Designing a minibinder against ketohydroxyglutarate aldolase

The target is ketohydroxyglutarate aldolase from Pseudonocardiaceae, or possibly one domain of it: MTHRILVTLDDTGLSHLDKVVADLREAGMRIEQVIEPVGTITGSAPEEALAAVQEVEGVDYVEPEQAPYQLPDPDSDIQ

The starting design is a helical minibinder of 78 residues: GLSLEEKKEKLLKNLREIFKEAHRNYGFSAQNALEITKYFLKNPDLEEAIYFALNKFEENGLYELMEEVYEIFIEILQ

The predicted pose of the binder on its target:
């Protein structure tokens, strides 16, 4: 079973981003986006890999992707 | 002045520190932080993006942190 996840990095992980990305892949994570300014990596991992993903050095915490609310379109008027 | 891209980067770096405190002390999710971040990355209007962030904090009851977000807004959008 594959879970969509959000990985949040601590300051150490953000300082060594390329290494963390490589370690997450080795742990079994398929990486979709790396958002460096805030230290978030999105993607997916099989259930059996979730523990290894959380143990990667530089990972602060891992959250499952929640049921999405639609983000407001930037072209729409947000009141 | 700073370019739009420089303002976005500076804003997101400051917001990251607030996101960490919000998660640690109030349980503010990485999903919420990601939604704010994506909105900033897509939206050329930084004022709208900051109001989006403020609304997310208000919806989650993070009233104390809204002042910190507002101060970032003032500093960056001068």
């Amino acid at each position: 079973m594959t879970h969509r996840i959000l990985v949040t990095l601590d300051d150490t992980g953000l300082s060594h981003l390329d290494k963390v990305v490589a370690d997450l892949r080795e742990a079994g994570m398929r990486i979709e986006q790396v958002i460096e300014p805030v230290g978030t990596i999105t993607g997916s991992a099989p259930e059996e890999a979730l523990a290894a993903v959380q143990e990667v050095e530089g990972v602060d915490y891992v959250e499952p992707e929640q049921a999405p609310y639609q983000l407001p379109d930037p072209d729409s008027d947000i009141q | 002045g700073l370019s739009l891209e420089e303002k976005k980067e500076k804003l997101l770096k400051n917001l990251r520190e607030i996101f960490k405190e919000a998660h640690r002390n109030y349980g503010f999710s990485a999903q919420n932080a990601l939604e704010i971040t994506k909105y900033f990355l897509k939206n050329p209007d930084l004022e709208e993006a900051i109001y989006f962030a403020l609304n997310k904090f208000e919806e989650n009851g993070l009233y104390e942190l809204m002042e910190e977000v507002y101060e970032i807004f003032i500093e960056i959008l001068q």

The site combines strands with neighboring helical segments. Binder helix 1 lies against target L14, P37 and V38, forms salt bridges with target D11, and reaches target Y61. Binder helix 2 covers the strand surface around target L6, T42 and E63. Below, target residues are always identified as such, and all other residues belong to the binder.

Whether a mutation strengthens binding, weakens it or leaves it alone is assessed by computation, and the structures too are computed rather than measured. Each design is made from and compared with the reference, meaning the best design so far.

1. R16I replaces a helix 1 arginine that forms a salt bridge with target D11, hydrogen-bonds to the backbone of target L9 and V38, and rests against target L14 and V38. The mutation is predicted to be severely damaging and is dropped. No reliable binding arrangement emerges, probably because isoleucine has neither the reach, the charge nor the side-chain hydrogen-bond donors of arginine.

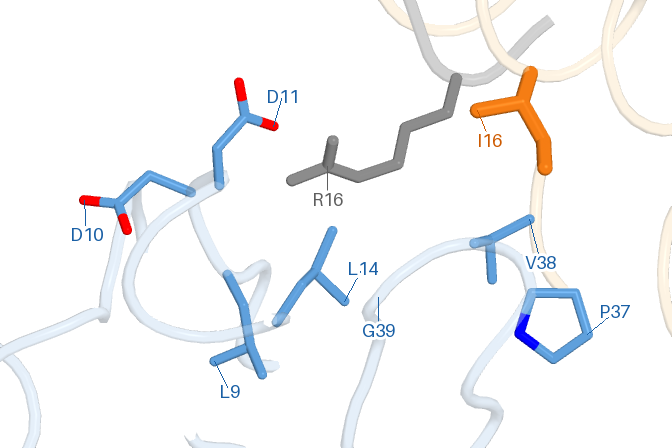
R16I is shown with the old side chain in gray, the new one in orange, and target residues including L9, D11, L14 and V38 in blue. Here and below, any dashes link polar atoms that lie close in one sampled model; a bond that most other predictions lack is treated as absent in the text.

2. K20Y puts an aromatic ring one turn further along helix 1, where lysine also pairs with target D11. The design ranks worse and is set aside. Y20 only grazes target D60, and although R24 gains a salt bridge to that residue, R16 loses its hydrogen bond to the backbone of target V38. The new charge pair apparently does not repay what is lost.

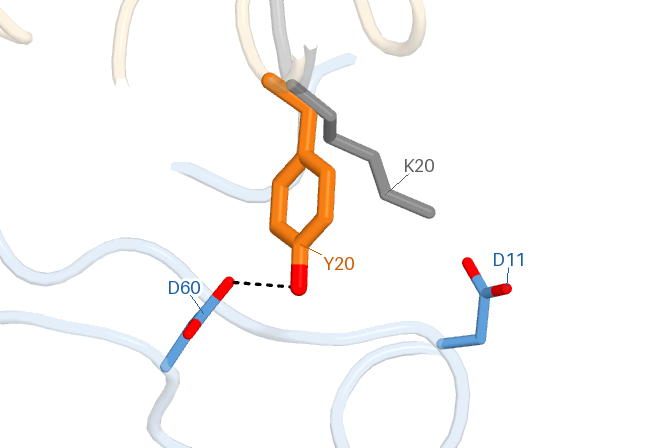
K20Y is shown with target D11 and D60.

3. S29R lengthens a loop residue that lightly brushes target E63. The mutation is predicted to be tolerated, with no gain, so the reference stands. R29 lies against target E63 without forming a salt bridge, the Q31 backbone gains a hydrogen bond to the same glutamate, and L34 shifts from target T42 to target I35. Bringing opposite charges together need not bring a benefit.

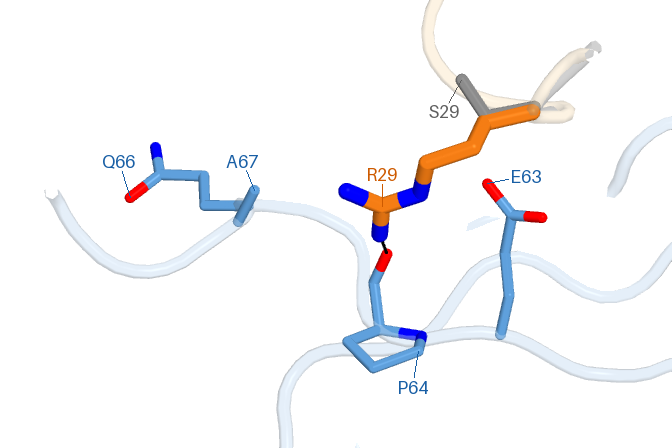
S29R is shown with target E63, P64 and Q66.

4. L34A shortens a helix 2 leucine that sits against target L6 and T42. The design ranks about level with the reference and is not kept. A34 makes only faint contact with target L6, I35 and T40, while K38 settles onto target I35 and L12 loses target V38. The bulk of leucine seems dispensable here, perhaps because nearby packing compensates.

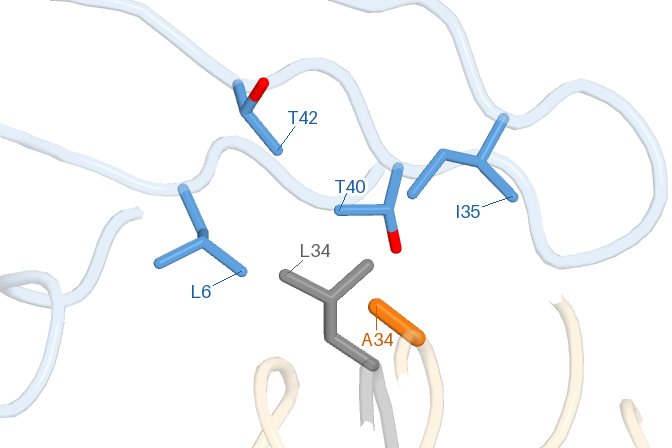
L34A is shown with target L6, I35, T40 and T42.

5. Y39S removes a helix 2 ring that has no persistent contact with the target. Predicted binding is essentially unchanged, and the reference stays. Serine makes no lasting contact either, which probably explains the tolerance. Elsewhere, H23 gains a hydrogen bond to target E63.

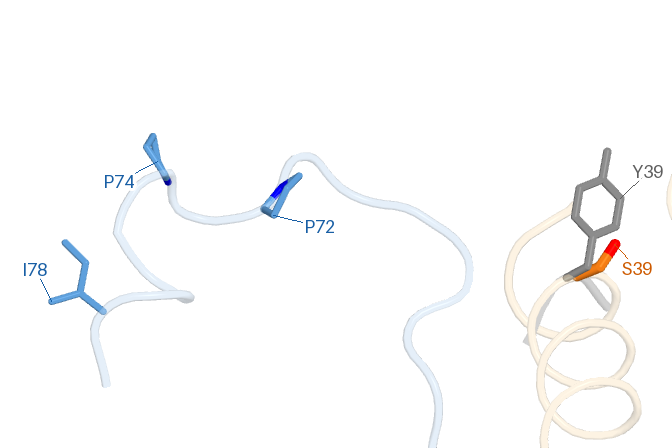
Y39S is shown with target P72, P74 and I78.

6. R16I, H23Y and E48Y come together. R16 engages target D11 and nearby backbone, H23 leans on target Y61, and E48 in helix 3 has no regular target partner. The combination is predicted to destabilize the complex greatly and is discarded. The binder cannot be placed with confidence. Since R16I alone has a similar effect, this says little about the other mutations.

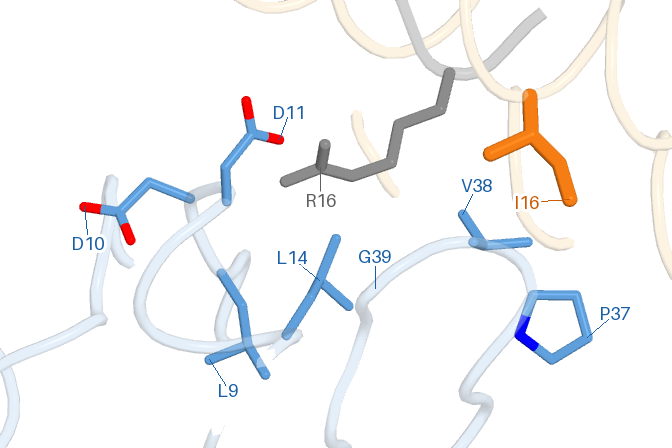
R16I is shown with target residues including D11, L14, P37 and V38.

7. L12G, R16N and A30N alter helices 1 and 2. L12 covers target P37 and V38, R16 pairs with target D11, and A30 nestles against target L6, Y61 and E63, with a backbone hydrogen bond to the last. The design ranks far worse and is dropped, with no dependable model of its complex. Glycine may weaken the helix, and asparagine may be too short at 16 or too bulky at 30, but these effects cannot be separated.

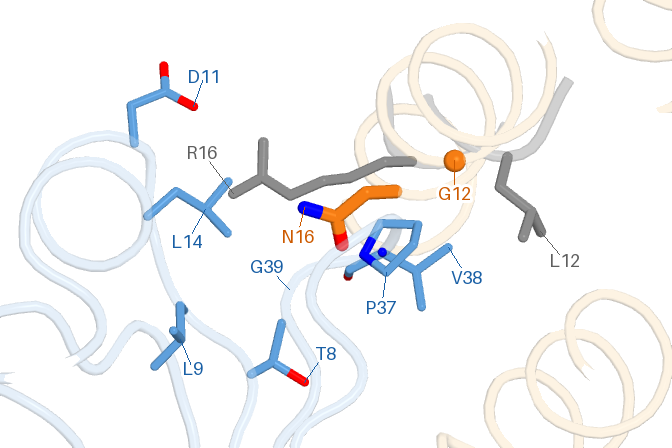
R16N and L12G are shown with target residues including L9, D11, P37 and V38.

8. H23R exchanges the helix 1 histidine lying against target Y61 for a long, positive side chain. This design is predicted to bind more weakly, so histidine stays. R23 still touches target Y61, and the contacts offer no clear explanation. A compact ring may simply fit better than a flexible chain.

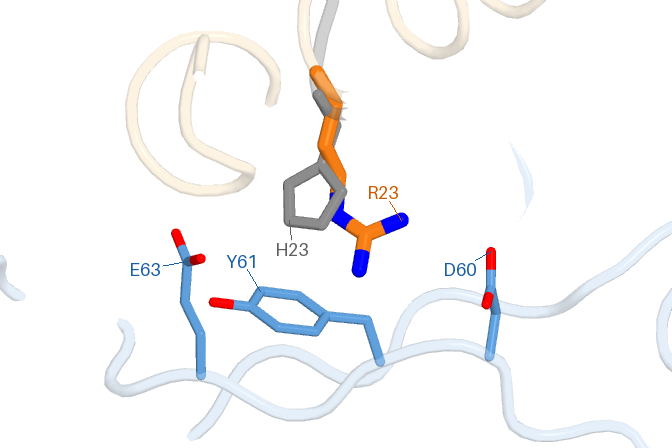
H23R is shown with target D60, Y61 and E63.

9. K42E reverses a helix 2 charge that makes no sustained target contact. The ranking hardly moves, and the reference is retained. E42 also stays out of the interface, though the Q31 backbone gains a hydrogen bond to target E63. Charge at this position appears to matter little.

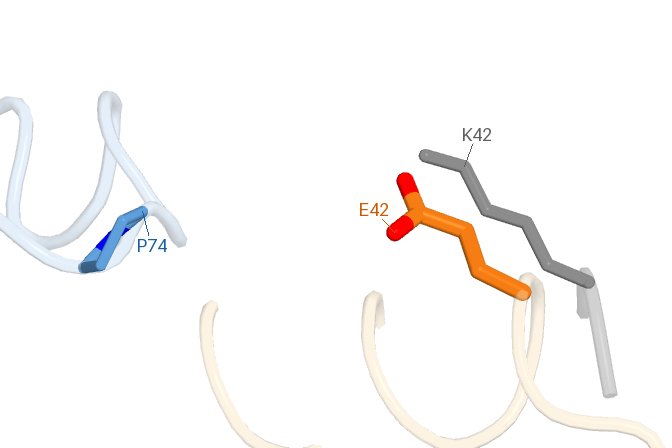
K42E is shown with target P74.

10. H23I substitutes a branched hydrocarbon for the ring that meets target Y61. It is predicted to diminish binding sharply and is rejected. No trustworthy bound structure is available to inspect. Together with H23R, the result suggests that the flat shape or polar nitrogens of histidine supply something that neither hydrophobicity nor positive charge replaces.

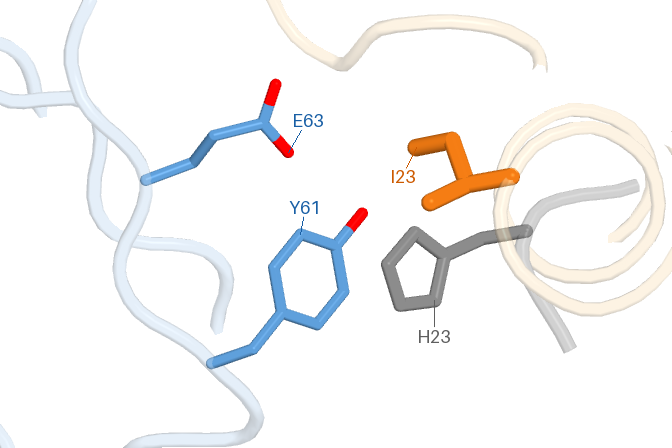
H23I is shown with target Y61 and E63.

11. K38Q places a neutral amide on helix 2, where lysine only skims target Q33. The mutation is predicted to be strongly advantageous, and this design becomes the reference. Q38 hydrogen-bonds to target Q33, and H23 to target E63. L34 gains contact with target E65 and L41 with target I35, while Q31 leaves target L6. Glutamine can both donate and accept hydrogen bonds, so pairing the amides may seat helix 2 better along the strand.

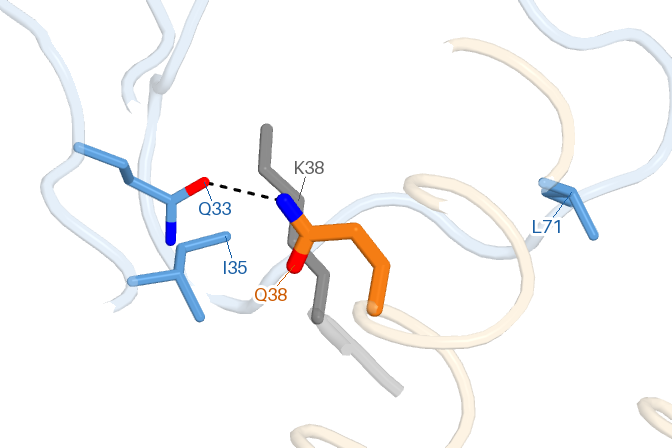
K38Q is shown with target Q33, I35 and L71.

12. I50A trims a helix 3 residue with no stable target contact. The design ranks better and becomes the reference, now carrying K38Q and I50A. A50 does not engage the target either, and packing is lost between E9 and target P37 and between L34 and target E65. The contacts do not explain the gain, though an adjustment among the binder's helices is possible.

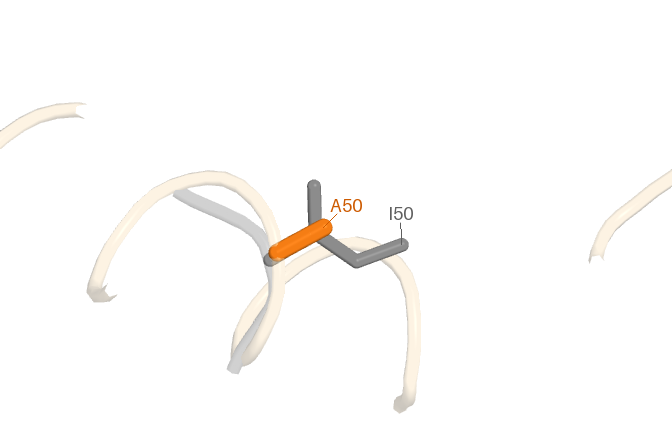
I50A is shown, with no target residue near enough to draw.

13. L12M, K20H and H23V all fall on helix 1. L12 rests on target P37 and V38, K20 pairs with target D11, and H23 touches target Y61 while hydrogen-bonding to target E63. Together they are predicted to be very damaging, and none is kept. The bound arrangement is uncertain. Earlier single mutations at 20 and 23 make those positions plausible causes, but the role of L12M is unknown.

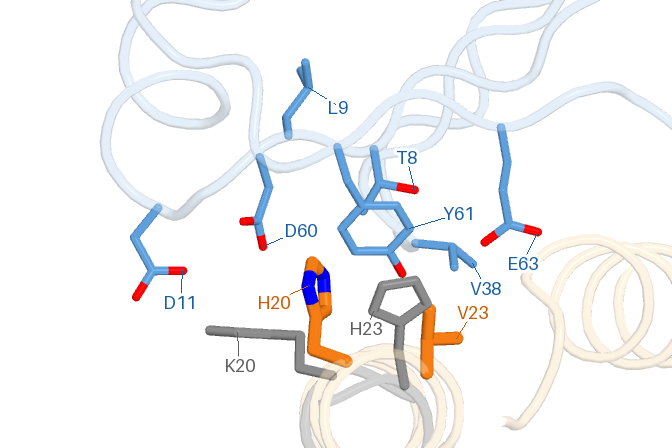
K20H and H23V are shown with target residues including D11, Y61 and E63.

14. K13R, T37S and Q78N are chemically conservative swaps. K13 in helix 1 contacts target P37, T37 in helix 2 contacts target I35 and V38, and the terminal Q78 has no consistent partner. The set is predicted to be tolerated but does not displace the reference. R13 keeps target P37 and adds a salt bridge to target E36, S37 retains only target I35, and N78 stays free. R16 also gains a hydrogen bond to the backbone of target V38. These shifts may be minor or may cancel.

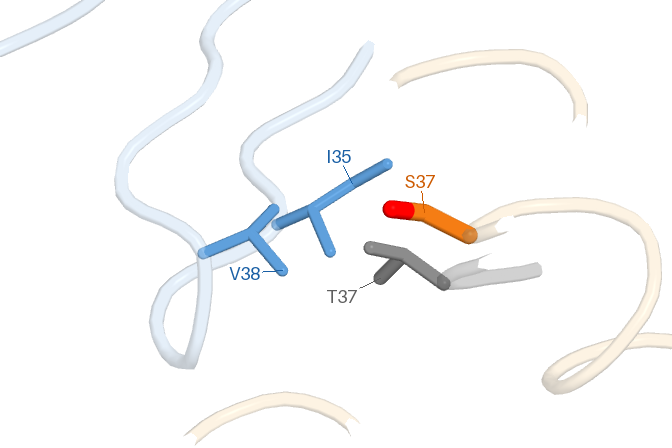
T37S is shown with target I35 and V38.

15. E9K, K13T and Q38H modify helices 1 and 2. E9 brushes target P37, K13 sits against it, and Q38 hydrogen-bonds to target Q33. The design ranks much like the reference, which stays. K9 now lies on target P37 as T13 nearly lets go, and H38 preserves the bond to target Q33. One lysine seems to stand in for another, and histidine for glutamine.

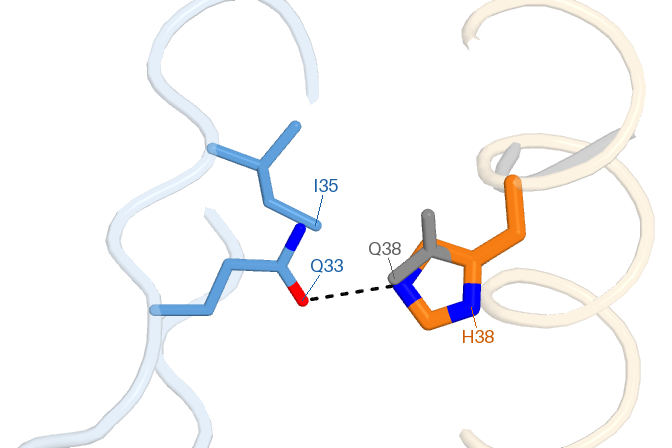
Q38H is shown with target Q33 and I35.

16. M66A shortens a helix 4 methionine that has no lasting contact with the target. The design is predicted to bind far more weakly and is dropped. A66 is also outside the interface, yet K13 loses target P37 and H23 loses its bond to target E63, although R16 gains one to the backbone of target V38. Methionine may support the fold that positions helix 1.

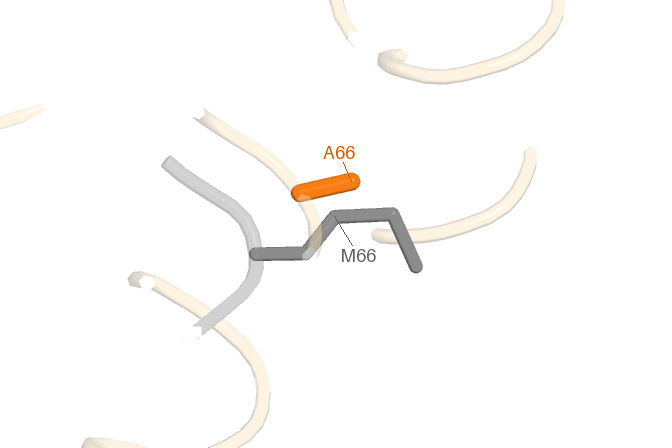
M66A is shown, with no target residue close enough to appear.

17. A33K, T37S and Y39K all lie on helix 2. Of the old residues, only T37 steadily touches the target, at target I35 and V38. The combination is predicted to boost binding and becomes the reference. K33 lies along target V38 and hydrogen-bonds to its backbone and to target T40. S37 keeps only target I35, K39 remains unengaged, and L34 regains target E65. The smaller serine may leave room for K33, whose hydrocarbon stem and polar tip suit this patch, but no design isolates the source of the gain.

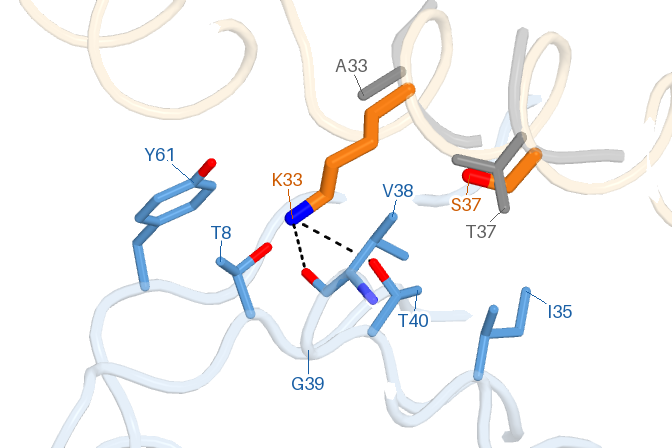
A33K and T37S are shown with target residues including I35, V38 and T40.

18. H23E introduces an acid where histidine meets target Y61 and hydrogen-bonds to target E63. The design ranks far worse, leaving the reference in place. E23 hydrogen-bonds to target Y61 but loses target E63, and R16 loses its bond to the backbone of target L9. As with the other replacements at 23, losing the ring probably hurts, and repulsion from target E63 may add to the cost.

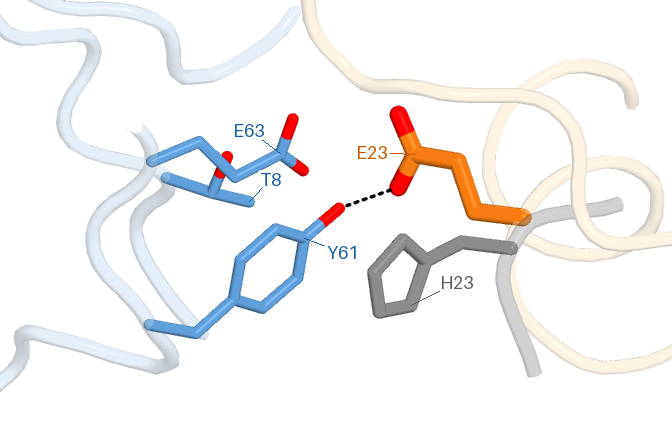
H23E is shown with target T8, Y61 and E63.

The best design overall is design 17, which carries A33K, T37S, K38Q, Y39K and I50A. It ranks far better than the start, and its interface is predicted with confidence.

Its sequence is: GLSLEEKKEKLLKNLREIFKEAHRNYGFSAQNKLEISQKFLKNPDLEEAAYFALNKFEENGLYELMEEVYEIFIEILQ

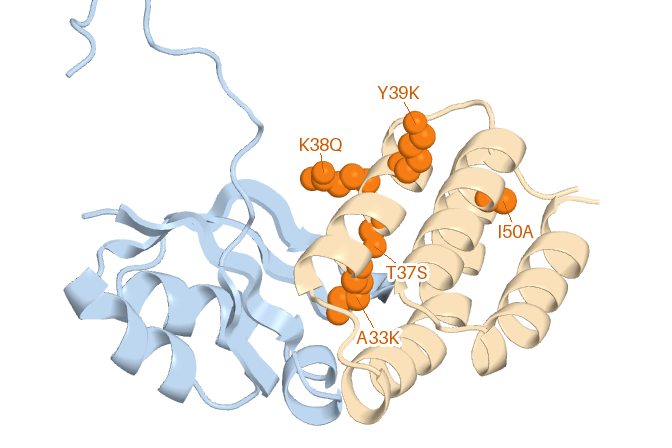
The whole final complex is shown with the target in pale blue, the binder in pale orange, and side chains that differ from the start as orange spheres.

On helix 1, the predictions favor arginine at 16 to reach target D11 and the backbone of target L9, lysine at 20 to pair with the same aspartate, and histidine at 23 against target Y61 and E63. Hydrophobic L12 and F19 cover the patch around target V38, and on helix 2 the small A30 fits against target L6 and E63, although none of these three is tested alone.

Further along helix 2, the predictions favor a hydrogen-bond partner for target Q33 at position 38, with glutamine best supported. They also favor lysine at 33, reaching target V38 and T40, in combination with serine at 37 and lysine at 39. Positions 29, 34, 39 and 42 each tolerate the single mutation tried. Away from the interface, alanine is favored over isoleucine at 50, whereas methionine is much preferred to alanine at 66. The changes to avoid, according to the predictions, are removing the positive charges facing target D11, replacing H23, and shortening M66.